Substitutions in an antibody Fv directed against ribosomal protein eL38

The target was the eukaryotic large ribosomal subunit protein eL38.

Target sequence: MNRIEEIKDFLLTARRKDAKSVKIKKNKNNVKFKVRCSKYLYTLVITDKEKAEKLKQSLPPGDLEEQKALVCSRLV

Starting Fv, numbered sequentially along each chain: VH: QVQLVQSGAEVKKPGSSVKVSCKASGGTFSRSYFHWVRQAPGQGLEWIGRIYPSKGSTNYNQKFKGRATITADKSTSTAYMELSSLRSEDTAVYYCARSDGGYISGLDYWGQGTLVTVSS VL: QIQLTQSPSSLSASVGDRVTITCSASSSLLFIYWYQQKPGKAPKAWIYYADTLHSGVPSRFSGSGSGTDYTLTISSLQPEDFATYYCQQHYGNLYTFGGGTKVEIK

Folding the sequences together gives this model.
Amino acid sequence: MNRIEEIKDFLLTARRKDAKSVKIKKNKNNVKFKVRCSKYLYTLVITDKEKAEKLKQSLPPGDLEEQKALVCSRLV
Amino acid sequence: QVQLVQSGAEVKKPGSSVKVSCKASGGTFSRSYFHWVRQAPGQGLEWIGRIYPSKGSTNYNQKFKGRATITADKSTSTAYMELSSLRSEDTAVYYCARSDGGYISGLDYWGQGTLVTVSS
Amino acid sequence: QIQLTQSPSSLSASVGDRVTITCSASSSLLFIYWYQQKPGKAPKAWIYYADTLHSGVPSRFSGSGSGTDYTLTISSLQPEDFATYYCQQHYGNLYTFGGGTKVEIK
């Protein structure tokens, strides 16, 4: 697992042409933002829950297709 | 190439409304954010609000809530901003600007601006 | 709502000078950007994510900072750099601009 330390690096990784999916996982003590690329899964860990929520709100509003394209996609 | 072309200058009386258009070409309209930003003469930039056309969802600067209405027409790739109850301090250049909805890149493309003059 | 204070509001400098512009926030920022605007023209995206130059921006420009304090630096001012520079942030879905810094030649 490749850990990303900075929000900007996560977003730049998600802009790569080989980025396949983005997933958000809320845990008790942190929130993980994961981008799946061709070779690796990159993970940003945010422990400040307000900051994590604001980052999530900065992303496109959720519907199934948009969240699959940016946040969570298992198909195409 | 992404281009944003805005409607022409307008002269309005106090108490009236104005609706400015912003036609986008060369990119994905429905999956980008479209913002409205104004600049009064000799002043700085002031954010009004944004729309995400795919969902029609909007967010506004609290200062303009109740007076500004931002809409989009996906079939014509055009965003609109309507400002009601105009007063002289609303005299400004109104810009539309795009941000990438998937990869939040800031306001990377701007229209040419629309001068709205409010005078009695 | 996060307020951005730019400093100085204006400055005069000579060609070749090193110029530094600051943007200070009322609380820690998540996203920060810089724009260049020349008189009579729309702003241009200049720097995003605090330190990443937009395509076509000369390498004499740099951005830095974290938390509440950010800077834009021009290492050797050129005649074409006369402009007003704005910082801008968003935190979730709300956007704020700084007041601008006007850069003039001596």

All structures and binding effects were predicted computationally, and none was measured.

Step 1 combined heavy-chain Y103→I with light-chain L30→W, and the modelled complex seemed about as tightly bound as the starting one. Heavy-chain Y103 had only grazed target L11, whereas isoleucine, in a shifted pose, formed a backbone hydrogen bond with target A14 and packed against A19–V22 and D63. The tryptophan kept the leucine's contacts with target I7, K51 and K54 but not L55, and light-chain G92 lost its hydrogen bond to target S58. Gains and losses may have cancelled, and the starting design remained the current lead.

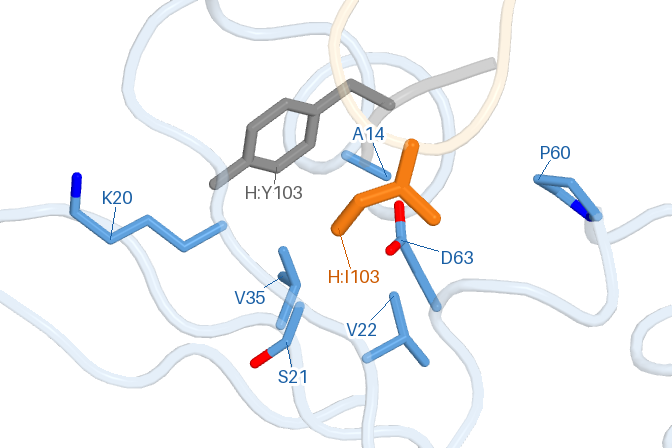
Heavy-chain Y103→I near target A14, K20, S21, V22 and D63, with the old side chain in gray overlaid on the new pose, the new one in orange and target residues in blue. Dashes in these pictures mark polar contacts in a single prediction; the text counts only contacts that most of the models share.

Step 2 introduced heavy-chain Y52→F and light-chain G92→D, and the predicted grip on the target neither tightened nor loosened. Phenylalanine kept the tyrosine's contact with target P61 but not P60. Aspartate gave up the glycine's backbone hydrogen bond to target S58 and only brushed Q57. Neither that bond nor the tyrosine hydroxyl appeared essential in this pose, and the substitutions were not kept.

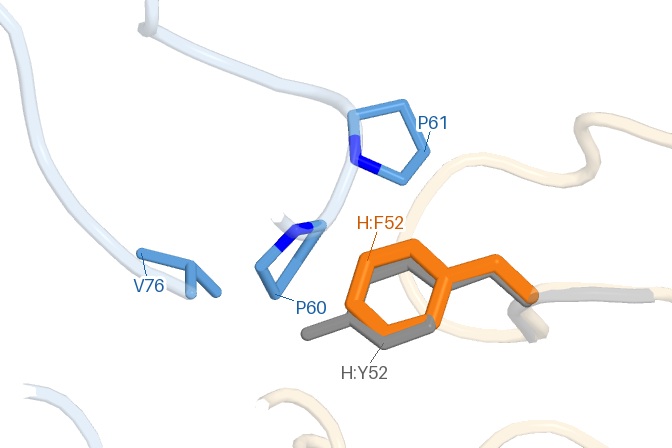
Heavy-chain Y52→F beside target P60 and P61, with the earlier binder overlaid on the new pose.

In step 3, predicted binding with heavy-chain D100→A and G102→L improved greatly. In CDR-H3, position 100 had no stable target contact before or after, while position 102 traded a marginal contact with target P60 for marginal ones with A19 and K20. The pose shifted, however: heavy-chain R31 formed a salt bridge with target D63, and heavy-chain Y33 and Y52 engaged target G62, although light-chain G92 lost its bond to target S58. Removing a charge and a flexible glycine may have reshaped the loop, but their effects were not separated. The variant became the current lead.

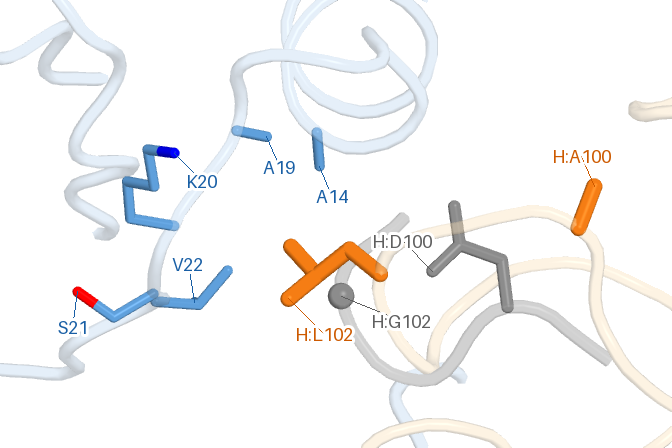
Heavy-chain D100→A and G102→L with target A14 and A19–V22, the earlier binder overlaid on the new pose.

With heavy-chain I104→K and light-chain L29→Y in step 4, the modelled complex seemed far more loosely bound than the current lead. The isoleucine had packed against target L59, and the leucine had lightly touched target K54. The variant could not be placed reliably, so its contacts were unknown. A charge at a hydrophobic contact was one plausible cause, and both substitutions were discarded.

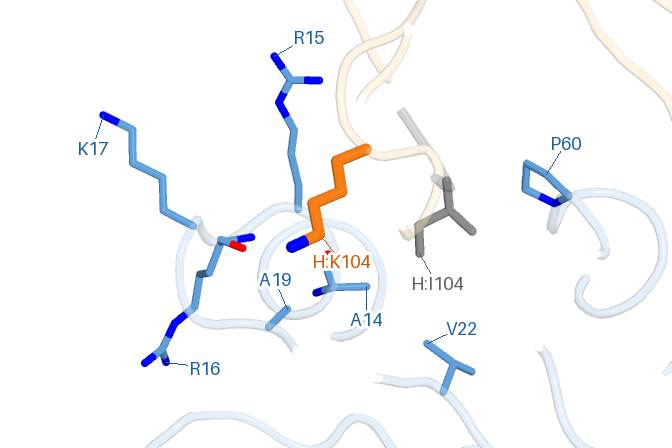
Heavy-chain I104→K overlaid on the earlier design's pose, near target A14, R15, V22 and P60.

Step 5 paired heavy-chain Y52→R with light-chain G92→H, and the predicted grip loosened. Arginine replaced the tyrosine's hydrogen bond to target D63 with a salt bridge but no longer packed against G62. Histidine kept the backbone bond to target Q57 and added further contacts there. Meanwhile, heavy-chain R31 lost its own bridge to target D63, and heavy-chain Y33 moved its hydrogen bond from target G62 to D63. The new charge pair thus seemed to displace existing interactions, and the current lead was retained.

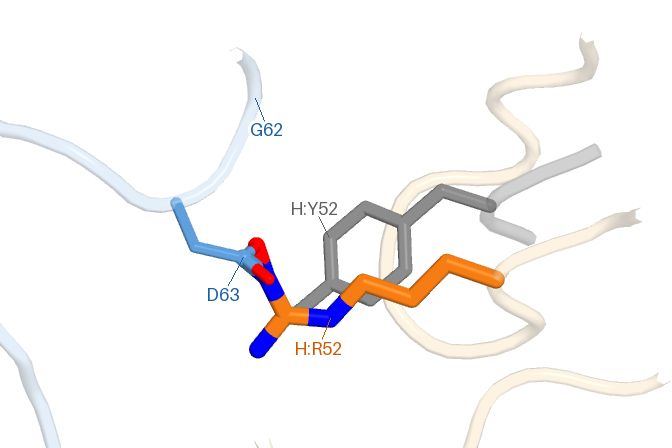
Heavy-chain Y52→R beside target G62 and D63.

In step 6, predicted binding with heavy-chain R31→N and light-chain T52→Q held. Asparagine lost the arginine's salt bridge to target D63. Glutamine exchanged the threonine's hydrogen bond to target K8 for packing against K8 and L12, while light-chain Y49 stopped packing against that lysine. The bridge was either dispensable or offset by the new packing. Neither substitution was carried forward.

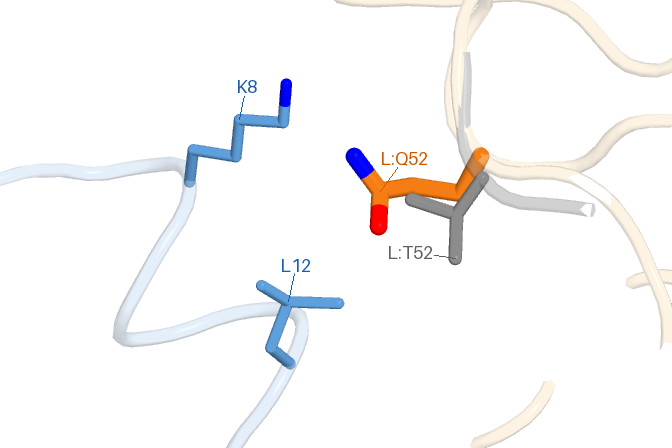
Light-chain T52→Q beside target K8 and L12.

With heavy-chain L102→M and light-chain F31→L in step 7, the modelled complex seemed much more loosely bound. Methionine, like the leucine before it, made only glancing contacts, now with target P60 and D63. Light-chain F31 had packed against target L11 and S58, but its replacement made no stable contact, and light-chain N93 left target P61. Losing the aromatic ring's reach to the target helices was the more evident explanation, though it was not isolated. The pair was rejected.

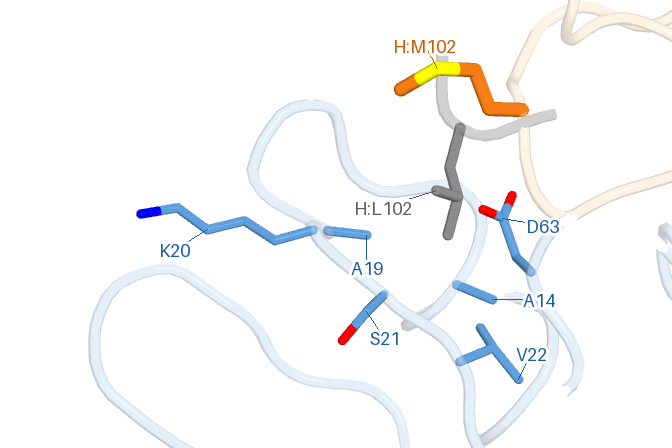
Heavy-chain L102→M with target A14, A19–V22 and D63.

Step 8 introduced heavy-chain G106→E and light-chain T52→K, and the predicted grip tightened. Where glycine had made no stable contact, glutamate formed a salt bridge with target R15, supplanting one from heavy-chain D108. Lysine packed against target K8 and L12 in place of the threonine's hydrogen bond. Light-chain Y49 switched its hydrogen bond from target L11 to R15, light-chain H90 gained packing against target L59 and P60, and light-chain F31 left target S58. A better-placed acidic partner for the arginine may have contributed, and both substitutions entered the current lead.

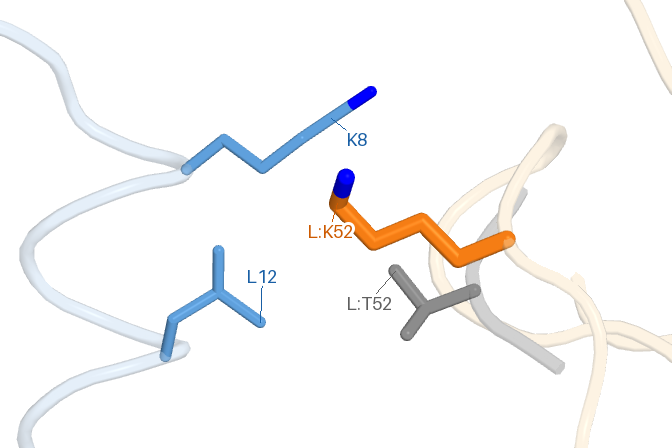
Light-chain T52→K beside target K8 and L12.

In step 9, predicted binding with heavy-chain K55→Y and Y103→D worsened sharply. Heavy-chain Y103 had packed against target S21, V22 and L64 and hydrogen-bonded to the V22 backbone, whereas aspartate paired with target R15. The new tyrosine at position 55 reached target P61, where lysine had only skirted G62 and D63. The pose shifted, and heavy-chain Y33 lost its hold on target P60 and G62. A salt bridge apparently could not repay the lost packing, and the variant was dropped.

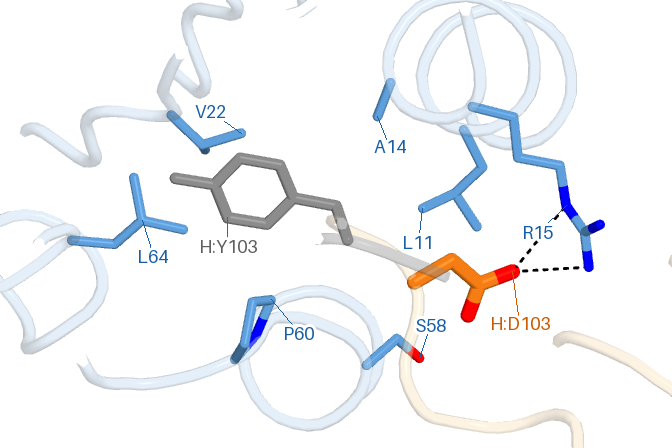
Heavy-chain Y103→D with target A14, R15, V22 and L64.

With heavy-chain L102→F and Y103→S in step 10, the modelled complex seemed far more loosely bound. Phenylalanine lay against target A19–V22 instead of the leucine's partner, G62, while serine only brushed target A14, R15 and P60. Light-chain contacts with target R15, P60 and P61 also disappeared. This suggested that a ring at heavy-chain 102 could not stand in for the large side chain at 103. The current lead was unchanged.

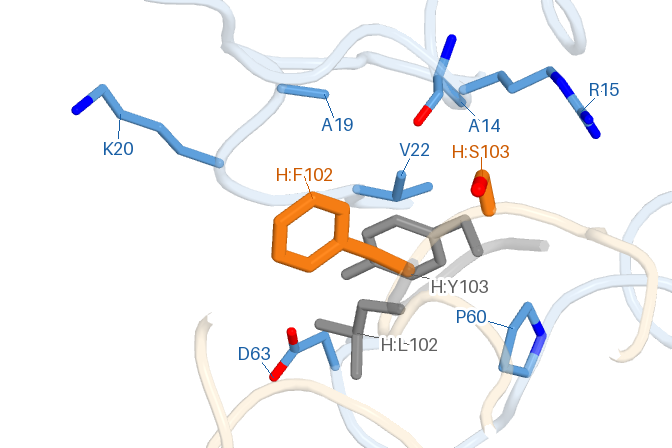
Heavy-chain L102→F and Y103→S with target A14, R15, A19, K20, V22 and P60.

Step 11 combined heavy-chain Y33→E and L102→I, and the predicted grip was essentially unchanged. Glutamate preserved the tyrosine's hydrogen bond to the target G62 backbone and its contact with P61, but not its packing against P60 and G62. Isoleucine left target G62 and grazed P60 and D63, while heavy-chain Y103 gained contact with target A14. The ring at heavy-chain 33 therefore seemed replaceable, perhaps because the hydrogen bond survived. Neither substitution was adopted.

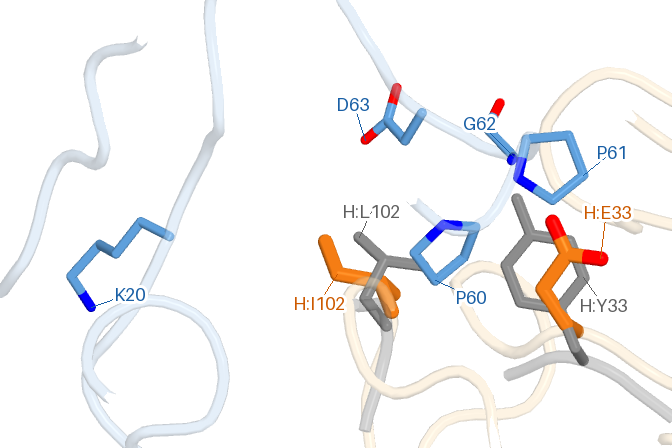
Heavy-chain Y33→E and L102→I with target K20 and P60–D63.

In step 12, predicted binding with heavy-chain L102→G and Y103→D worsened greatly. Glycine made no stable contact, and aspartate lay against target R15, abandoning the tyrosine's site at S21, V22 and L64. In the shifted pose, heavy-chain I104 gained packing against target L11, S58 and L59, but heavy-chain R31 and Y52 lost their polar bonds to target D63. Removing two bulky neighbours probably deprived CDR-H3 of both shape and contact surface. The pair was discarded.

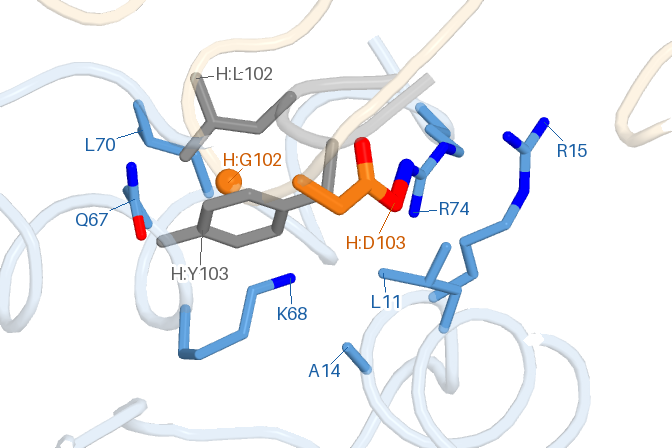
Heavy-chain L102→G and Y103→D with target residues including L11, A14 and R15.

With heavy-chain I104→P and light-chain H54→Q in step 13, the modelled complex seemed more tightly bound. The isoleucine had rested against target R15, whereas proline packed against L11, S58, L59 and P60. Glutamine lost the histidine's faint contact with target R15. Heavy-chain L102 gained packing against target A19 and K20, and heavy-chain K55 against target G62, although heavy-chain Y103 gave up target S21 and its bond to V22. A compact, rigid ring plausibly suited this largely nonpolar patch, though it was not tested alone. The variant became the current lead.

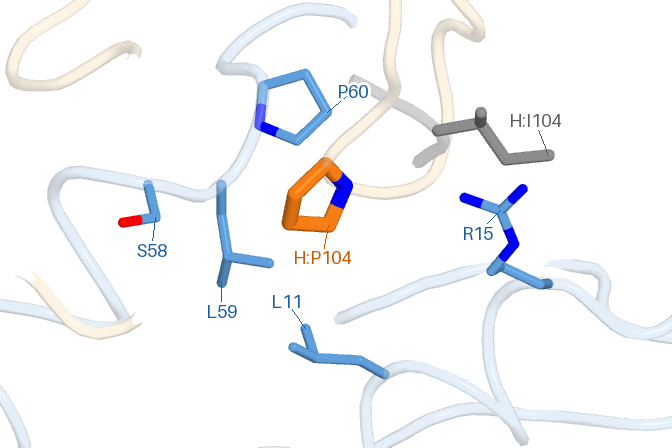
Heavy-chain I104→P with target L11, R15 and S58–P60.

Step 14 introduced heavy-chain S54→T and Y103→L, and the predicted grip loosened. Threonine lost the serine's slight contact with target D63. The tyrosine had by then been packing against target A14 and R15, while leucine reached F10, A14, V22, L59 and L64. Heavy-chain R50 replaced R31 in the salt bridge to target D63, and heavy-chain Y33 and Y52 lost contacts with target G62. This rearrangement may have outweighed the added hydrophobic packing, and the variant was not kept.

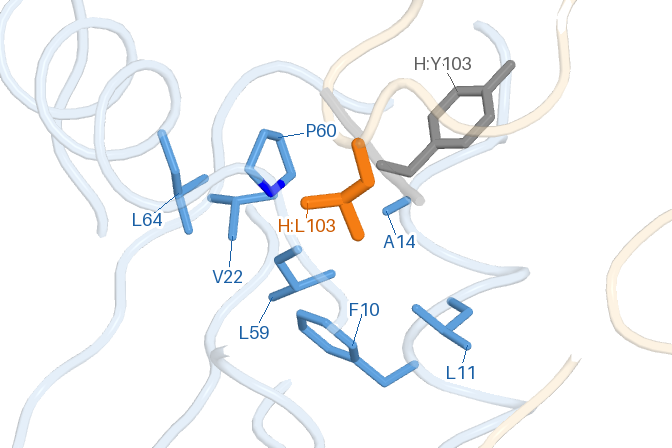
Heavy-chain Y103→L among target F10, A14, V22, L59 and L64.

In step 15, predicted binding with heavy-chain R31→L and Y103→R worsened sharply. Leucine could not maintain the salt bridge to target D63, and the new arginine put a positive charge beside target R15, where tyrosine had packed. Heavy-chain Y33 and Y52 lost their hydrogen bonds to target G62 and D63. Repulsion and the loosened loop contacts probably outweighed new packing of light-chain F31 against target I7 and K8. Both substitutions were rejected.

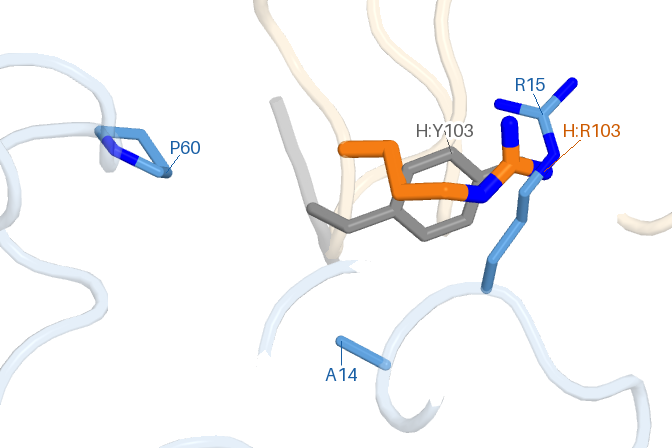
Heavy-chain Y103→R with target A14, R15 and P60.

With heavy-chain P104→E and light-chain N93→G in step 16, the modelled complex seemed much more loosely bound. Glutamate left the proline's site at target L11 and S58–P60 to lie against R15, and glycine retained only a trace of the asparagine's contact with target P61. The pose shifted, taking heavy-chain Y33 from target P60 and G62 to D63. As with lysine earlier, a charge at heavy-chain 104 appeared ill-suited to the nonpolar patch. The current lead stood.

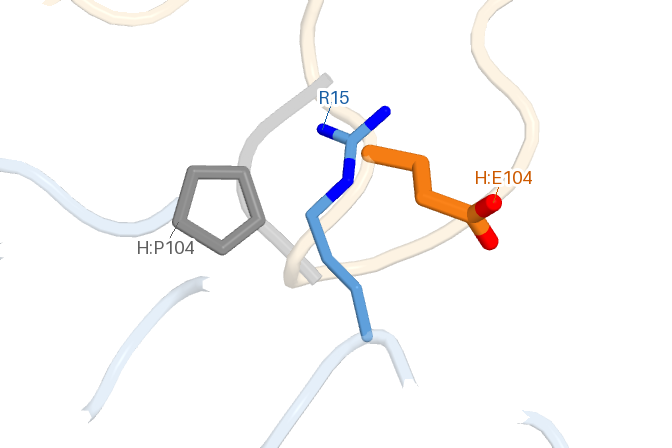
Heavy-chain P104→E beside target R15, with the earlier binder overlaid on the new pose.

Step 17 paired light-chain F31→V with Y91→W, and the predicted grip loosened greatly. Valine scarcely reached target L11, against which phenylalanine had packed. Tryptophan kept the tyrosine's contact with target K54 but exchanged Q57 for K51. Heavy-chain R31 and Y33 also lost contacts with the target P60–D63 loop, suggesting that these light-chain aromatics helped seat the whole Fv. Neither substitution was kept.

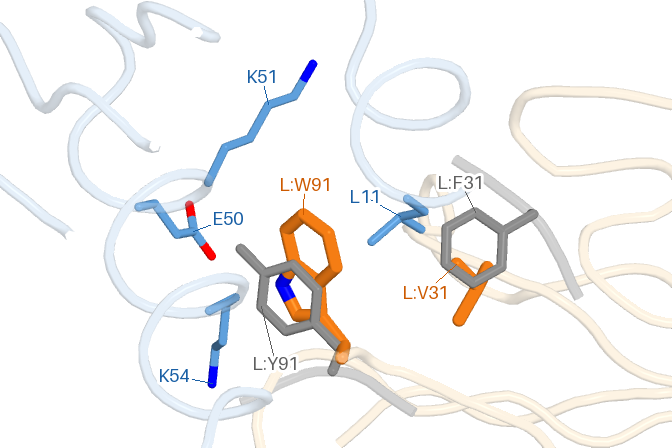
Light-chain F31→V and Y91→W with target L11, E50, K51 and K54, the earlier binder overlaid on the new pose.

The best design was that of step 13, predicted to bind far better than the starting Fv. It carried heavy-chain D100→A, G102→L, I104→P and G106→E, with light-chain T52→K and H54→Q.

Final sequence: VH: QVQLVQSGAEVKKPGSSVKVSCKASGGTFSRSYFHWVRQAPGQGLEWIGRIYPSKGSTNYNQKFKGRATITADKSTSTAYMELSSLRSEDTAVYYCARSAGLYPSELDYWGQGTLVTVSS VL: QIQLTQSPSSLSASVGDRVTITCSASSSLLFIYWYQQKPGKAPKAWIYYADKLQSGVPSRFSGSGSGTDYTLTISSLQPEDFATYYCQQHYGNLYTFGGGTKVEIK

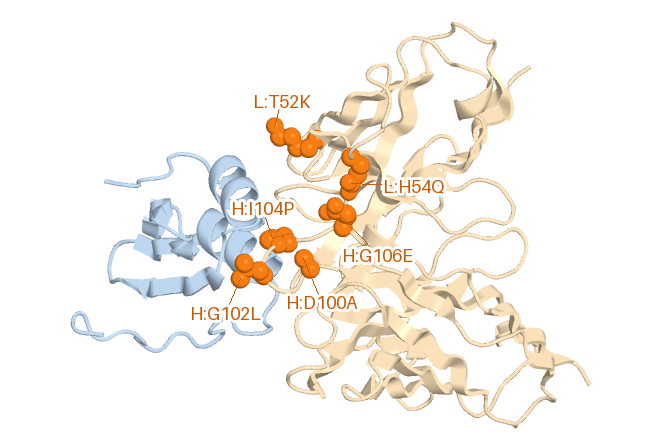
The final complex, with the target in pale blue, the binder in pale orange and side chains that differ from the start as orange spheres.

Because substitutions came in pairs, preferences at single positions remained inferences. In the heavy chain, the predictions favored a CDR-H3 with alanine at 100, a branched aliphatic residue at 102 beside target A19–V22, tyrosine at 103 against target A14 and R15, proline at 104 on target L11 and S58–P60, and an acid at 106 paired with target R15. Heavy-chain R31, Y33, Y52 and K55 held the target P60–D63 loop through packing, hydrogen bonds and salt bridges, with some tolerance for change. In the light chain, the favored design placed hydrophobic L30 and aromatic F31, Y49 and Y91 against the target helices, and acidic D51 opposite target K8.

The predictions disfavored variants with a charge at heavy-chain 103 or 104, serine or leucine at heavy-chain 103, or a smaller aliphatic residue at light-chain 31. They also argued against adding salt bridges or packing at the expense of established contacts with the target P60–D63 loop.